An arginine on a β-strand, offering both a charged tip and a long aliphatic stem, marked the site addressed on a DUF3850 domain-containing protein from a marine sediment metagenome. The binder was a nanobody, numbered here sequentially along its chain rather than by an antibody scheme. All structures and outcomes below were computed, and none was measured.

Target sequence: MNHELKTWPFYFDEVLLGLKPFEYRENDRGFQPGHTLRLREWNPDRKEYTGRNIHLLITKFWNSIPGLPENYCIMAIRFLRFWEDT

Starting nanobody sequence: EVQLQASGGGLVQAGGSLRLSCAASRSLSDDDFLGWYRQAPGKQRELVASIIGDDNIYYPDSVKGRFAISRDNAENTVYLQMNSLKPEDTAVYYCNTLDEDDREFWGQGTQVTVSS

Predicted complex (target, then binder):
Amino acid sequence: MNHELKTWPFYFDEVLLGLKPFEYRENDRGFQPGHTLRLREWNPDRKEYTGRNIHLLITKFWNSIPGLPENYCIMAIRFLRFWEDT
Amino acid sequence: EVQLQASGGGLVQAGGSLRLSCAASRSLSDDDFLGWYRQAPGKQRELVASIIGDDNIYYPDSVKGRFAISRDNAENTVYLQMNSLKPEDTAVYYCNTLDEDDREFWGQGTQVTVSS
Repeated sequence: MNHELKTWPFYFDEVLLGLKPFEYRENDRGFQPGHTLRLREWNPDRKEYTGRNIHLLITKFWNSIPGLPENYCIMAIRFLRFWEDT
Repeated sequence: EVQLQASGGGLVQAGGSLRLSCAASRSLSDDDFLGWYRQAPGKQRELVASIIGDDNIYYPDSVKGRFAISRDNAENTVYLQMNSLKPEDTAVYYCNTLDEDDREFWGQGTQVTVSS
């Protein structure tokens, strides 16, 4: 299962640079280890996708951590590739 | 469309080995994500190996050191070498690809049964 996620440029760059090895999100898609993510960089000021993309592999999943809001999850992620739309 | 065909399953005694193959109907690219998954009855499908490019290979702890994924682009085939097999490895094994256009393709499964 592959999931597409909008990602703001700051967070997109943190993932690309290896500085953010996790995702913290509402579990609205039924994320599981072994699923993949496509992060699509979204410019909120211009209200458009920039054309940059990252594929990630979900390697671990937590949804039962004290203080975590209901229906939220934390995912460990592994970088697969980066590409730009043509 | 990519059609995938997994094969090589069977019955094997604990401690044994099997090699699974996944033949693709068209060329495999180094940019394709290639994965092996398994599903036991009543359980969720779980990843057991993945490869993208030459050296981005992942195994979960449950199989690390026992399973090895490889690819042969000339044969359009992905392999899973399974060693030191355990009864808990019993499952239907599936291969998949994820291409550059976010299209995900799954093969038919192959049954692996490990007897004690």

In the starting model, the nanobody's CDR2 lay along target residues R78 to R81, with the arginine R78 at one end. CDR3 met the target's N-terminus, T36, R38 and H55, while CDR1 and the framework covered target G34, L57 and parts of the neighbouring strands. Each step edited the current lead, initially this design, and was compared with it.

The first step changed Y to D at position 58 in CDR2, where the tyrosine rested against target L57, T59 and R78. The substitution was predicted to reduce affinity greatly. No reliable binding mode emerged. Although aspartate might pair with an arginine, it probably could not replace a broad ring spanning a largely nonpolar patch.

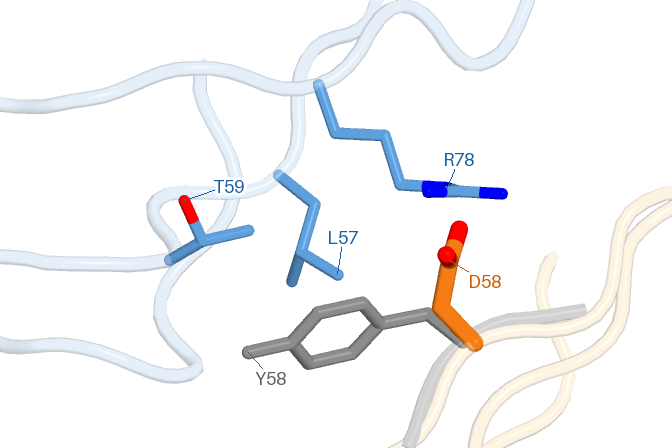
Y to D at position 58, overlaid on the lead's pose near target L57, T59 and R78, with the old side chain gray, the new one orange and target residues blue. In every panel, a dashed line is a polar contact in that particular model; the text goes by what most predictions agree on, which may be fewer bonds.

Step 2 changed L to D at position 98 in CDR3, whose leucine sat against target N2, T36 and H55. With this edit, affinity was expected to fall sharply. The variant could not be placed with confidence. These neighbours are polar, but covering a carboxylate carries a desolvation cost that they may have been unable to repay.

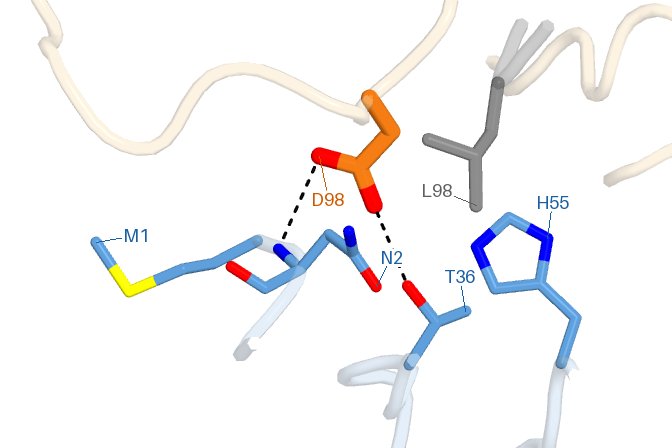
L to D at position 98, with target M1, N2, T36 and H55.

Step 3 combined E to Y at position 100 with D to Q at position 102, both in CDR3. E100 had leaned on target R81; D102 had hydrogen-bonded to target N2 and H55 and formed a salt bridge with R38, close to the like-charged E4. With both edits in place, predicted binding was weaker than for the current lead. Y100 contacted R81 and W83, while Q102 kept the bond to N2 and touched R38 and W83, but lost the H55 bond and the salt bridge. Those losses may have outweighed new backbone hydrogen bonds elsewhere, though neither edit was isolated.

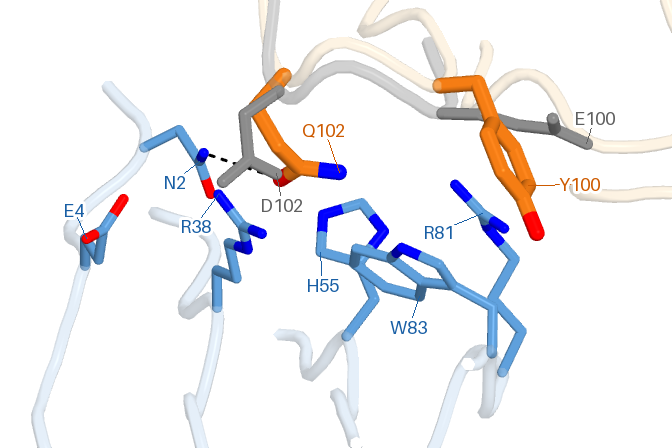
E to Y at position 100 and D to Q at position 102, with target N2, E4, R38, H55, R81 and W83.

Step 4 made two CDR2 edits, I to Q at position 52 and I to P at position 57. The nanobody's I52 had lain against target L80 and R81, and the backbone of its I57 had hydrogen-bonded to target R78. For modelled binding, the pair was strongly detrimental. No credible pose remained. Proline restricts the backbone and glutamine makes a greasy contact polar, so either could have been responsible.

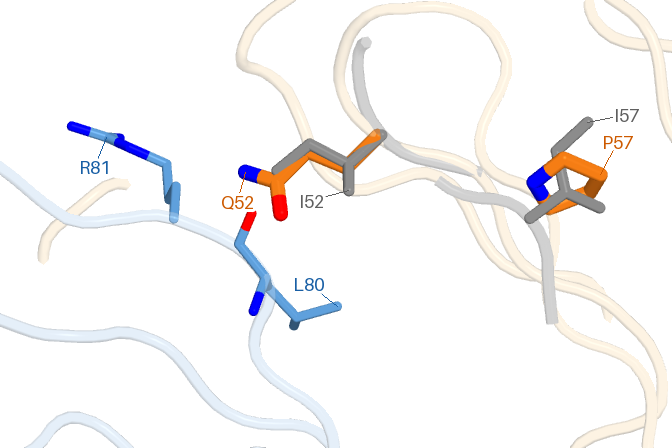
I to Q at position 52 and I to P at position 57, overlaid on the lead's pose near target L80 and R81.

Step 5 paired Y to V at position 58, the ring over target L57, T59 and R78, with E to D at position 104, a CDR3 residue that touched target M1 and hydrogen-bonded to its backbone. The substitutions reduced predicted affinity substantially. The model found no dependable complex. Valine may have been too small to cover the patch, although the shorter acid could also have fallen short of M1.

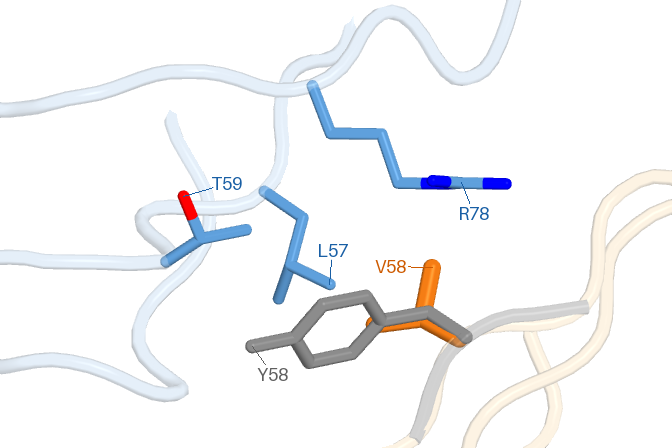
Y to V at position 58, overlaid on the lead's pose near target L57, T59 and R78.

Step 6 changed S to T at position 50, a CDR2 residue that only grazed target L57, and I to Y at position 57, whose backbone bonded to target R78. In that event, affinity was predicted to drop steeply. Both contacts persisted, but the nanobody's F33 in CDR1 lost touch with target L57. Added bulk may have disturbed the fit around that leucine, though this small change hardly explained so large a decline.

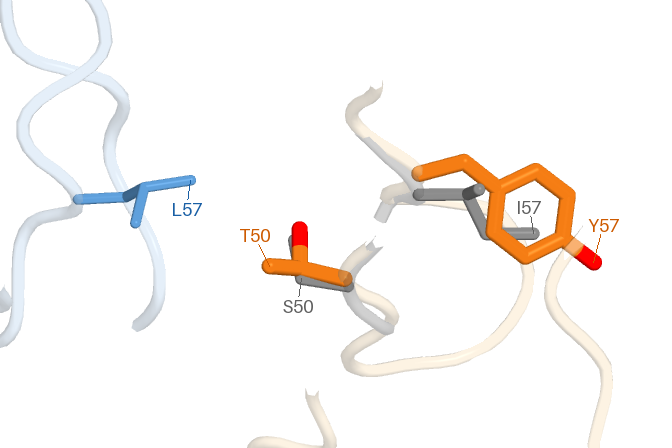
S to T at position 50 and I to Y at position 57, with target L57.

Step 7 changed D to S at position 102, the aspartate that bonded to target N2, H55 and R38 while lying near E4. With serine in place, predicted binding was stronger than for the current lead, and the edit was carried forward. S102 kept only the hydrogen bond to H55, and framework Q44 gained one to target Q32. A small neutral hydroxyl plausibly avoided repulsion from E4 and the cost of desolvating a charge, which may have mattered more than the salt bridge.

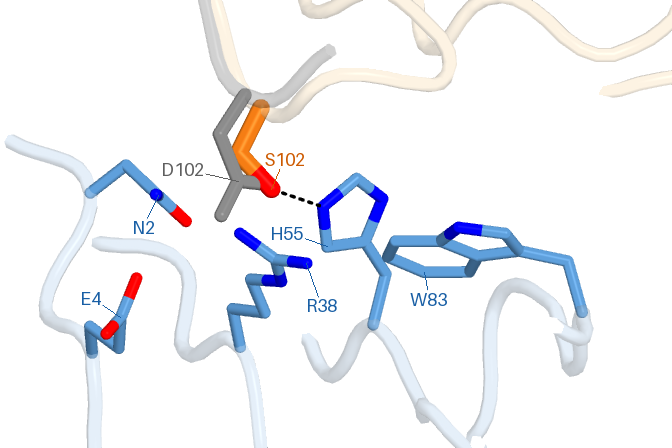
D to S at position 102, with target N2, E4, R38, H55 and W83.

Step 8 combined E to P at position 100, beside target R81, with E to Q at position 104, which in the new lead touched target M1 and N2 and hydrogen-bonded to their backbone. For predicted binding, the combination was detrimental. P100 still met R81 and Q104 kept the hydrogen bonds, but it no longer rested on N2, and the nanobody's D31 lost contact with R81. A stiffer loop or the loss of negative charge near R81 and the N-terminus could have contributed.

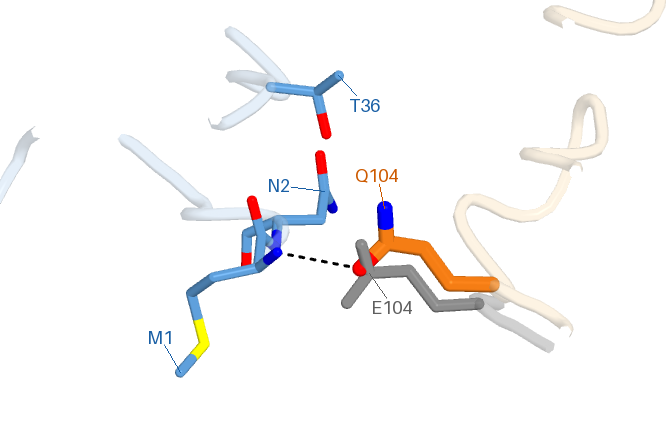
E to Q at position 104, with target M1, N2 and T36.

Step 9 changed N to T at position 56 and E to M at position 100. N56, in CDR2, had hydrogen-bonded to target R78 and the backbone of F79, and E100 had lain against R81. The substitutions were computed to reduce affinity markedly. No trustworthy pose was obtained. Threonine perhaps could not reproduce the bridging amide, but the methionine's share was unknown.

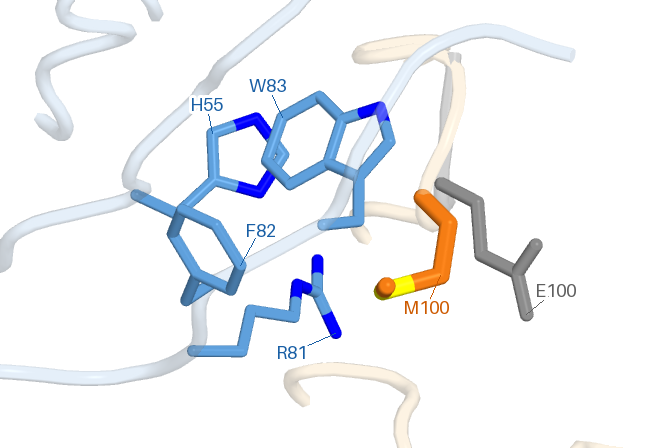
E to M at position 100, with target H55, R81, F82 and W83.

Step 10 changed N to E at position 56 alone, replacing the amide that linked target R78 and F79. With this edit, affinity was expected to decrease greatly. The variant had no well-defined binding mode. Glutamate complements arginine in charge, but it is longer than asparagine and cannot donate a hydrogen bond to a backbone carbonyl, which suggested that geometry mattered more than charge here.

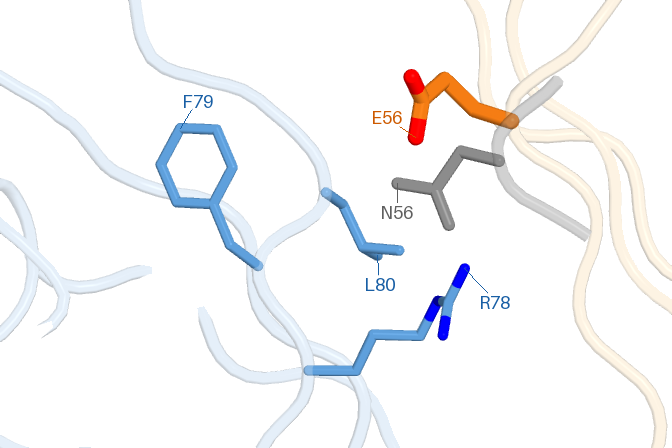
N to E at position 56, with target R78, F79 and L80.

Step 11 changed I to V at position 57, which engaged target R78 through its main chain. With valine in place, modelled binding was about the same as for the current lead, which was retained. The bond to R78 survived, and the backbone of the nanobody's E100 gained one to R81. Removing a methyl group probably mattered little because this side chain did not contact the target.

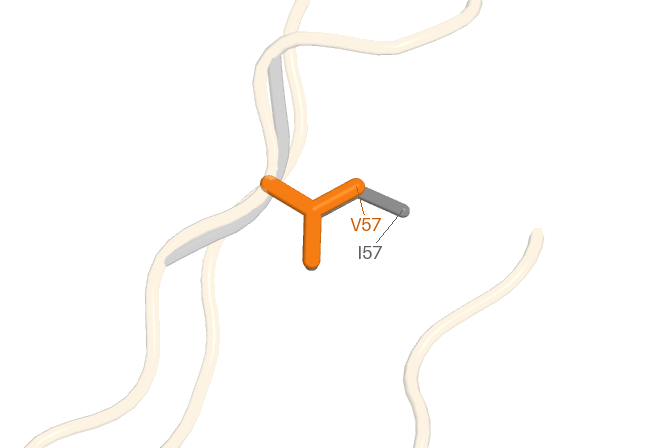
I to V at position 57, with no target residue close enough to be drawn.

Step 12 paired I to R at position 52, against target L80 and R81, with D to N at position 99, a CDR3 residue that just brushed target H55. For computed binding, the pair was detrimental. R52 kept both contacts and added a hydrogen bond to the L80 backbone, while N99 remained marginal. A positive charge beside R81 may have cost more than the new bond returned, although removal of the acid at 99 could not be excluded as a cause.

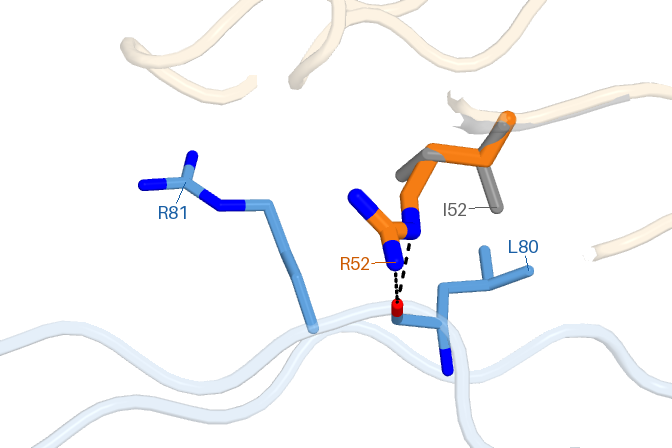
I to R at position 52, with target L80 and R81.

Step 13 changed N to D at position 56, the link to target R78 and F79, and S to D at position 102, the hydroxyl bonded to target H55. The substitutions reduced predicted affinity. D56 formed a salt bridge with R78 but lost the F79 bond, and D102 regained its earlier contacts, including the proximity to E4. The nanobody's D31 and I52 slipped off R81, while its D99 gained a backbone bond there. Reversing step 7 probably explained at least part of the decline.

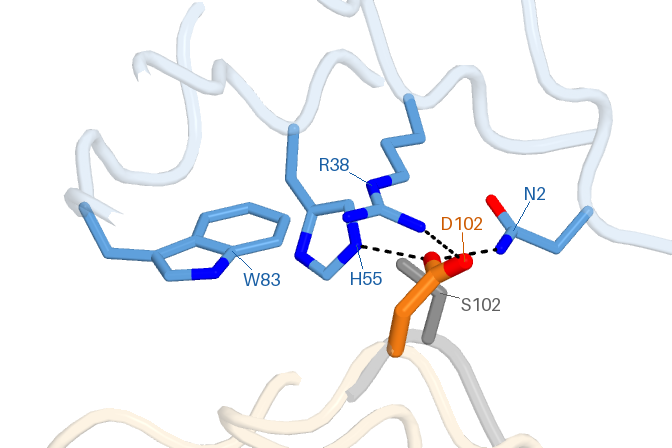
S to D at position 102, with target N2, R38, H55 and W83.

Step 14 combined N to A at position 56 with Y to K at position 58, the residues that together engaged target L57, T59, R78 and F79. In that event, affinity was predicted to fall heavily. The model could not settle on a complex. Alanine has no side-chain hydrogen bonds, and lysine would put a positive charge near R78 in place of a ring; either might have sufficed.

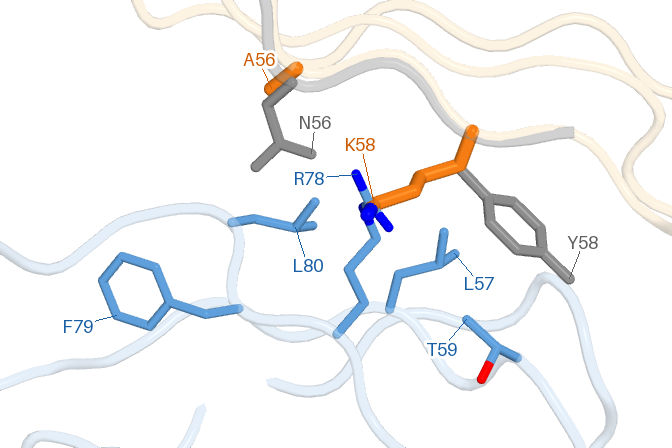
N to A at position 56 and Y to K at position 58, overlaid on the lead's pose near target L57, T59, R78, F79 and L80.

Step 15 changed N to Y at position 56, next to target R78 and F79, and L to I at position 98, against target N2, T36 and H55. With both in place, predicted binding was far weaker than for the current lead. No convincing pose was found. Tyrosine was probably too large for the amide's niche, so the step said little about whether isoleucine alone would be tolerated.

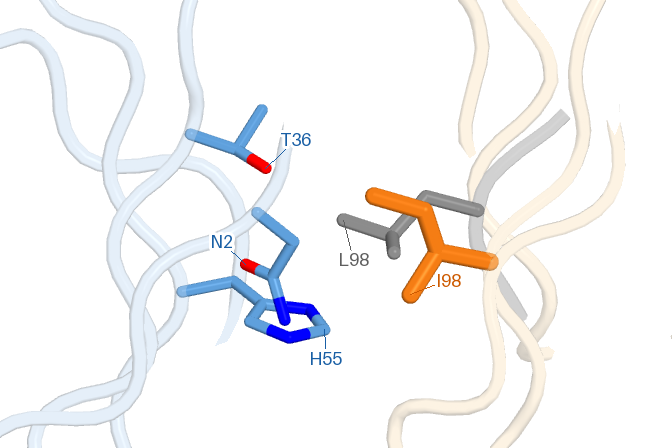
L to I at position 98, with target N2, T36 and H55.

Step 16 introduced I to Y at position 52, over target L80 and R81, and I to F at position 57, whose backbone held target R78. For modelled binding, the two rings were detrimental. Both positions kept their contacts, and the nanobody's E100 traded its packing against R81 for a backbone hydrogen bond. The contacts offered no clear explanation.

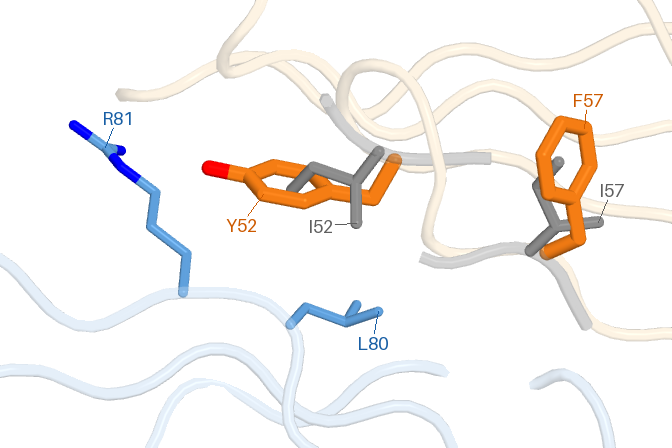
I to Y at position 52 and I to F at position 57, with target L80 and R81.

Step 17 changed S to I at position 50, at the fringe of target L57. The substitution was predicted to reduce affinity severely. The complex could no longer be modelled with confidence. Together with the threonine in step 6, this suggested that there was little room for a β-branched side chain, even a hydrophobic one facing a leucine.

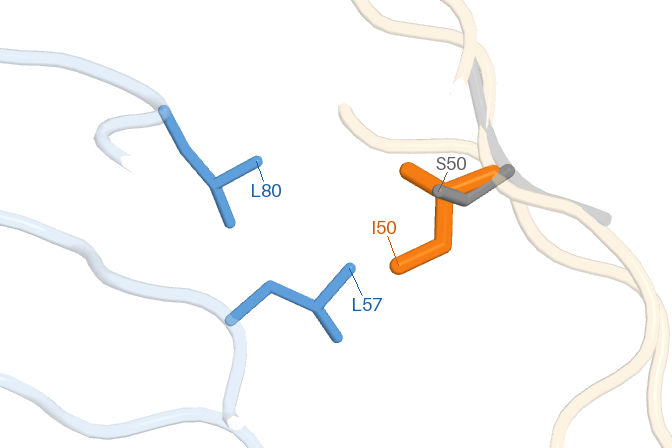
S to I at position 50, overlaid on the lead's pose near target L57 and L80.

Step 18 paired I to L at position 52, which touched target L80 and R81, with I to W at position 57, the backbone partner of target R78. With these edits, affinity was expected to decrease sharply. Those contacts all remained, and the nanobody's D31 exchanged packing against R81 for a backbone bond. This did not account for the size of the loss, though every variant with an aromatic residue at 57 had fared poorly.

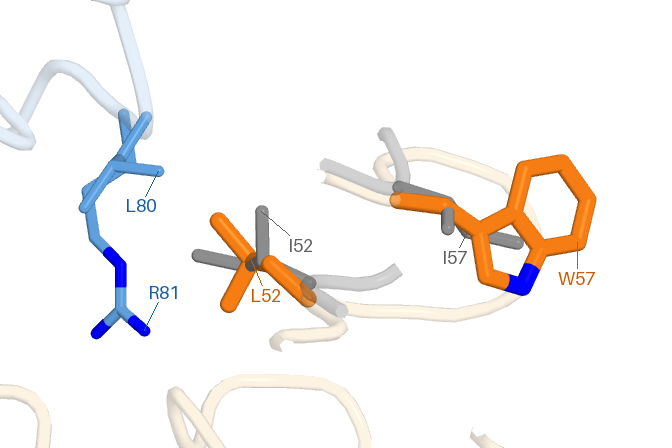
I to L at position 52 and I to W at position 57, with target L80 and R81.

Step 19 combined I to L at position 52, again over target L80 and R81, with D to T at position 99, at the edge of target H55. With both in place, predicted binding was stronger than for the current lead, and both were kept. L52 touched only L80, and T99 still just brushed H55. The nanobody's E100 swapped packing against R81 for a backbone hydrogen bond, while its S102 gained a bond to N2 and contact with W83. CDR3 may have settled more favourably, but neither edit could be credited alone. The result also pointed to tryptophan as the likelier liability in step 18.

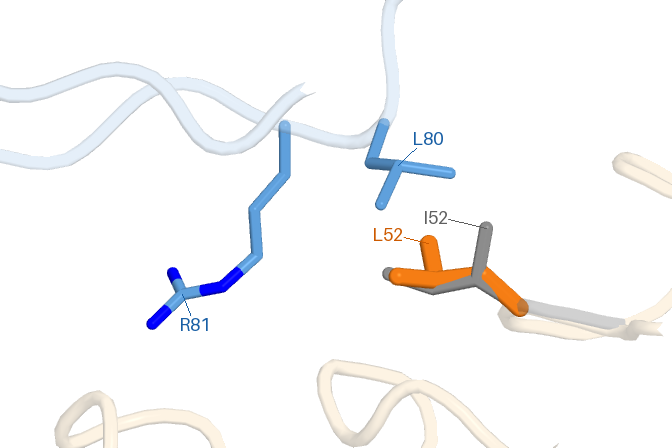
I to L at position 52, with target L80 and R81.

This variant was the best overall, with a confidently modelled interface and better predicted binding than the start. It carried I to L at position 52, D to T at position 99 and D to S at position 102.

Final nanobody sequence: EVQLQASGGGLVQAGGSLRLSCAASRSLSDDDFLGWYRQAPGKQRELVASILGDDNIYYPDSVKGRFAISRDNAENTVYLQMNSLKPEDTAVYYCNTLTEDSREFWGQGTQVTVSS

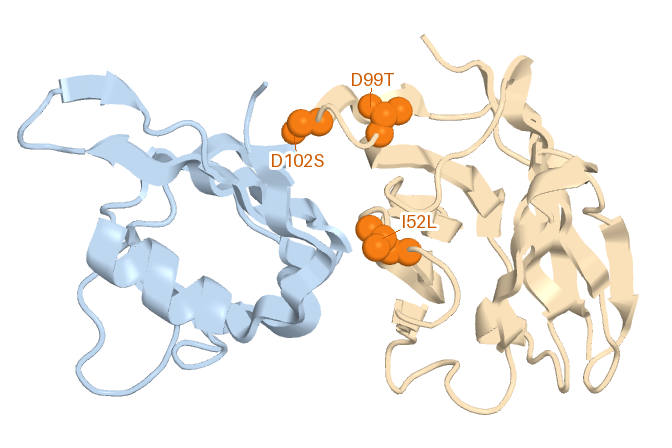
The final complex, with the target pale blue, the nanobody pale orange and the side chains that differ from the start as orange spheres.

The predictions favoured a binder with tyrosine at 58 covering target L57, T59 and R78, asparagine at 56 bridging R78 and the F79 backbone, and leucine at 98 against N2, T36 and H55. They also favoured a small serine at 50, a neutral hydroxyl at 102 near H55, and leucine at 52 against L80 when paired with threonine at 99. Isoleucine or valine served at 57, where the backbone made the contact. The glutamates at 100 and 104 were changed only in losing pairs, and the contacts of binder F33, Y37 and L47 were never tested by editing. The models disfavoured acids at 56, 58, 98 and 102, extra bulk at 50 and, less certainly, aromatic residues or proline at 57. Despite its arginines, this site appeared to reward close fit and well-placed neutral hydrogen bonds more than added negative charge.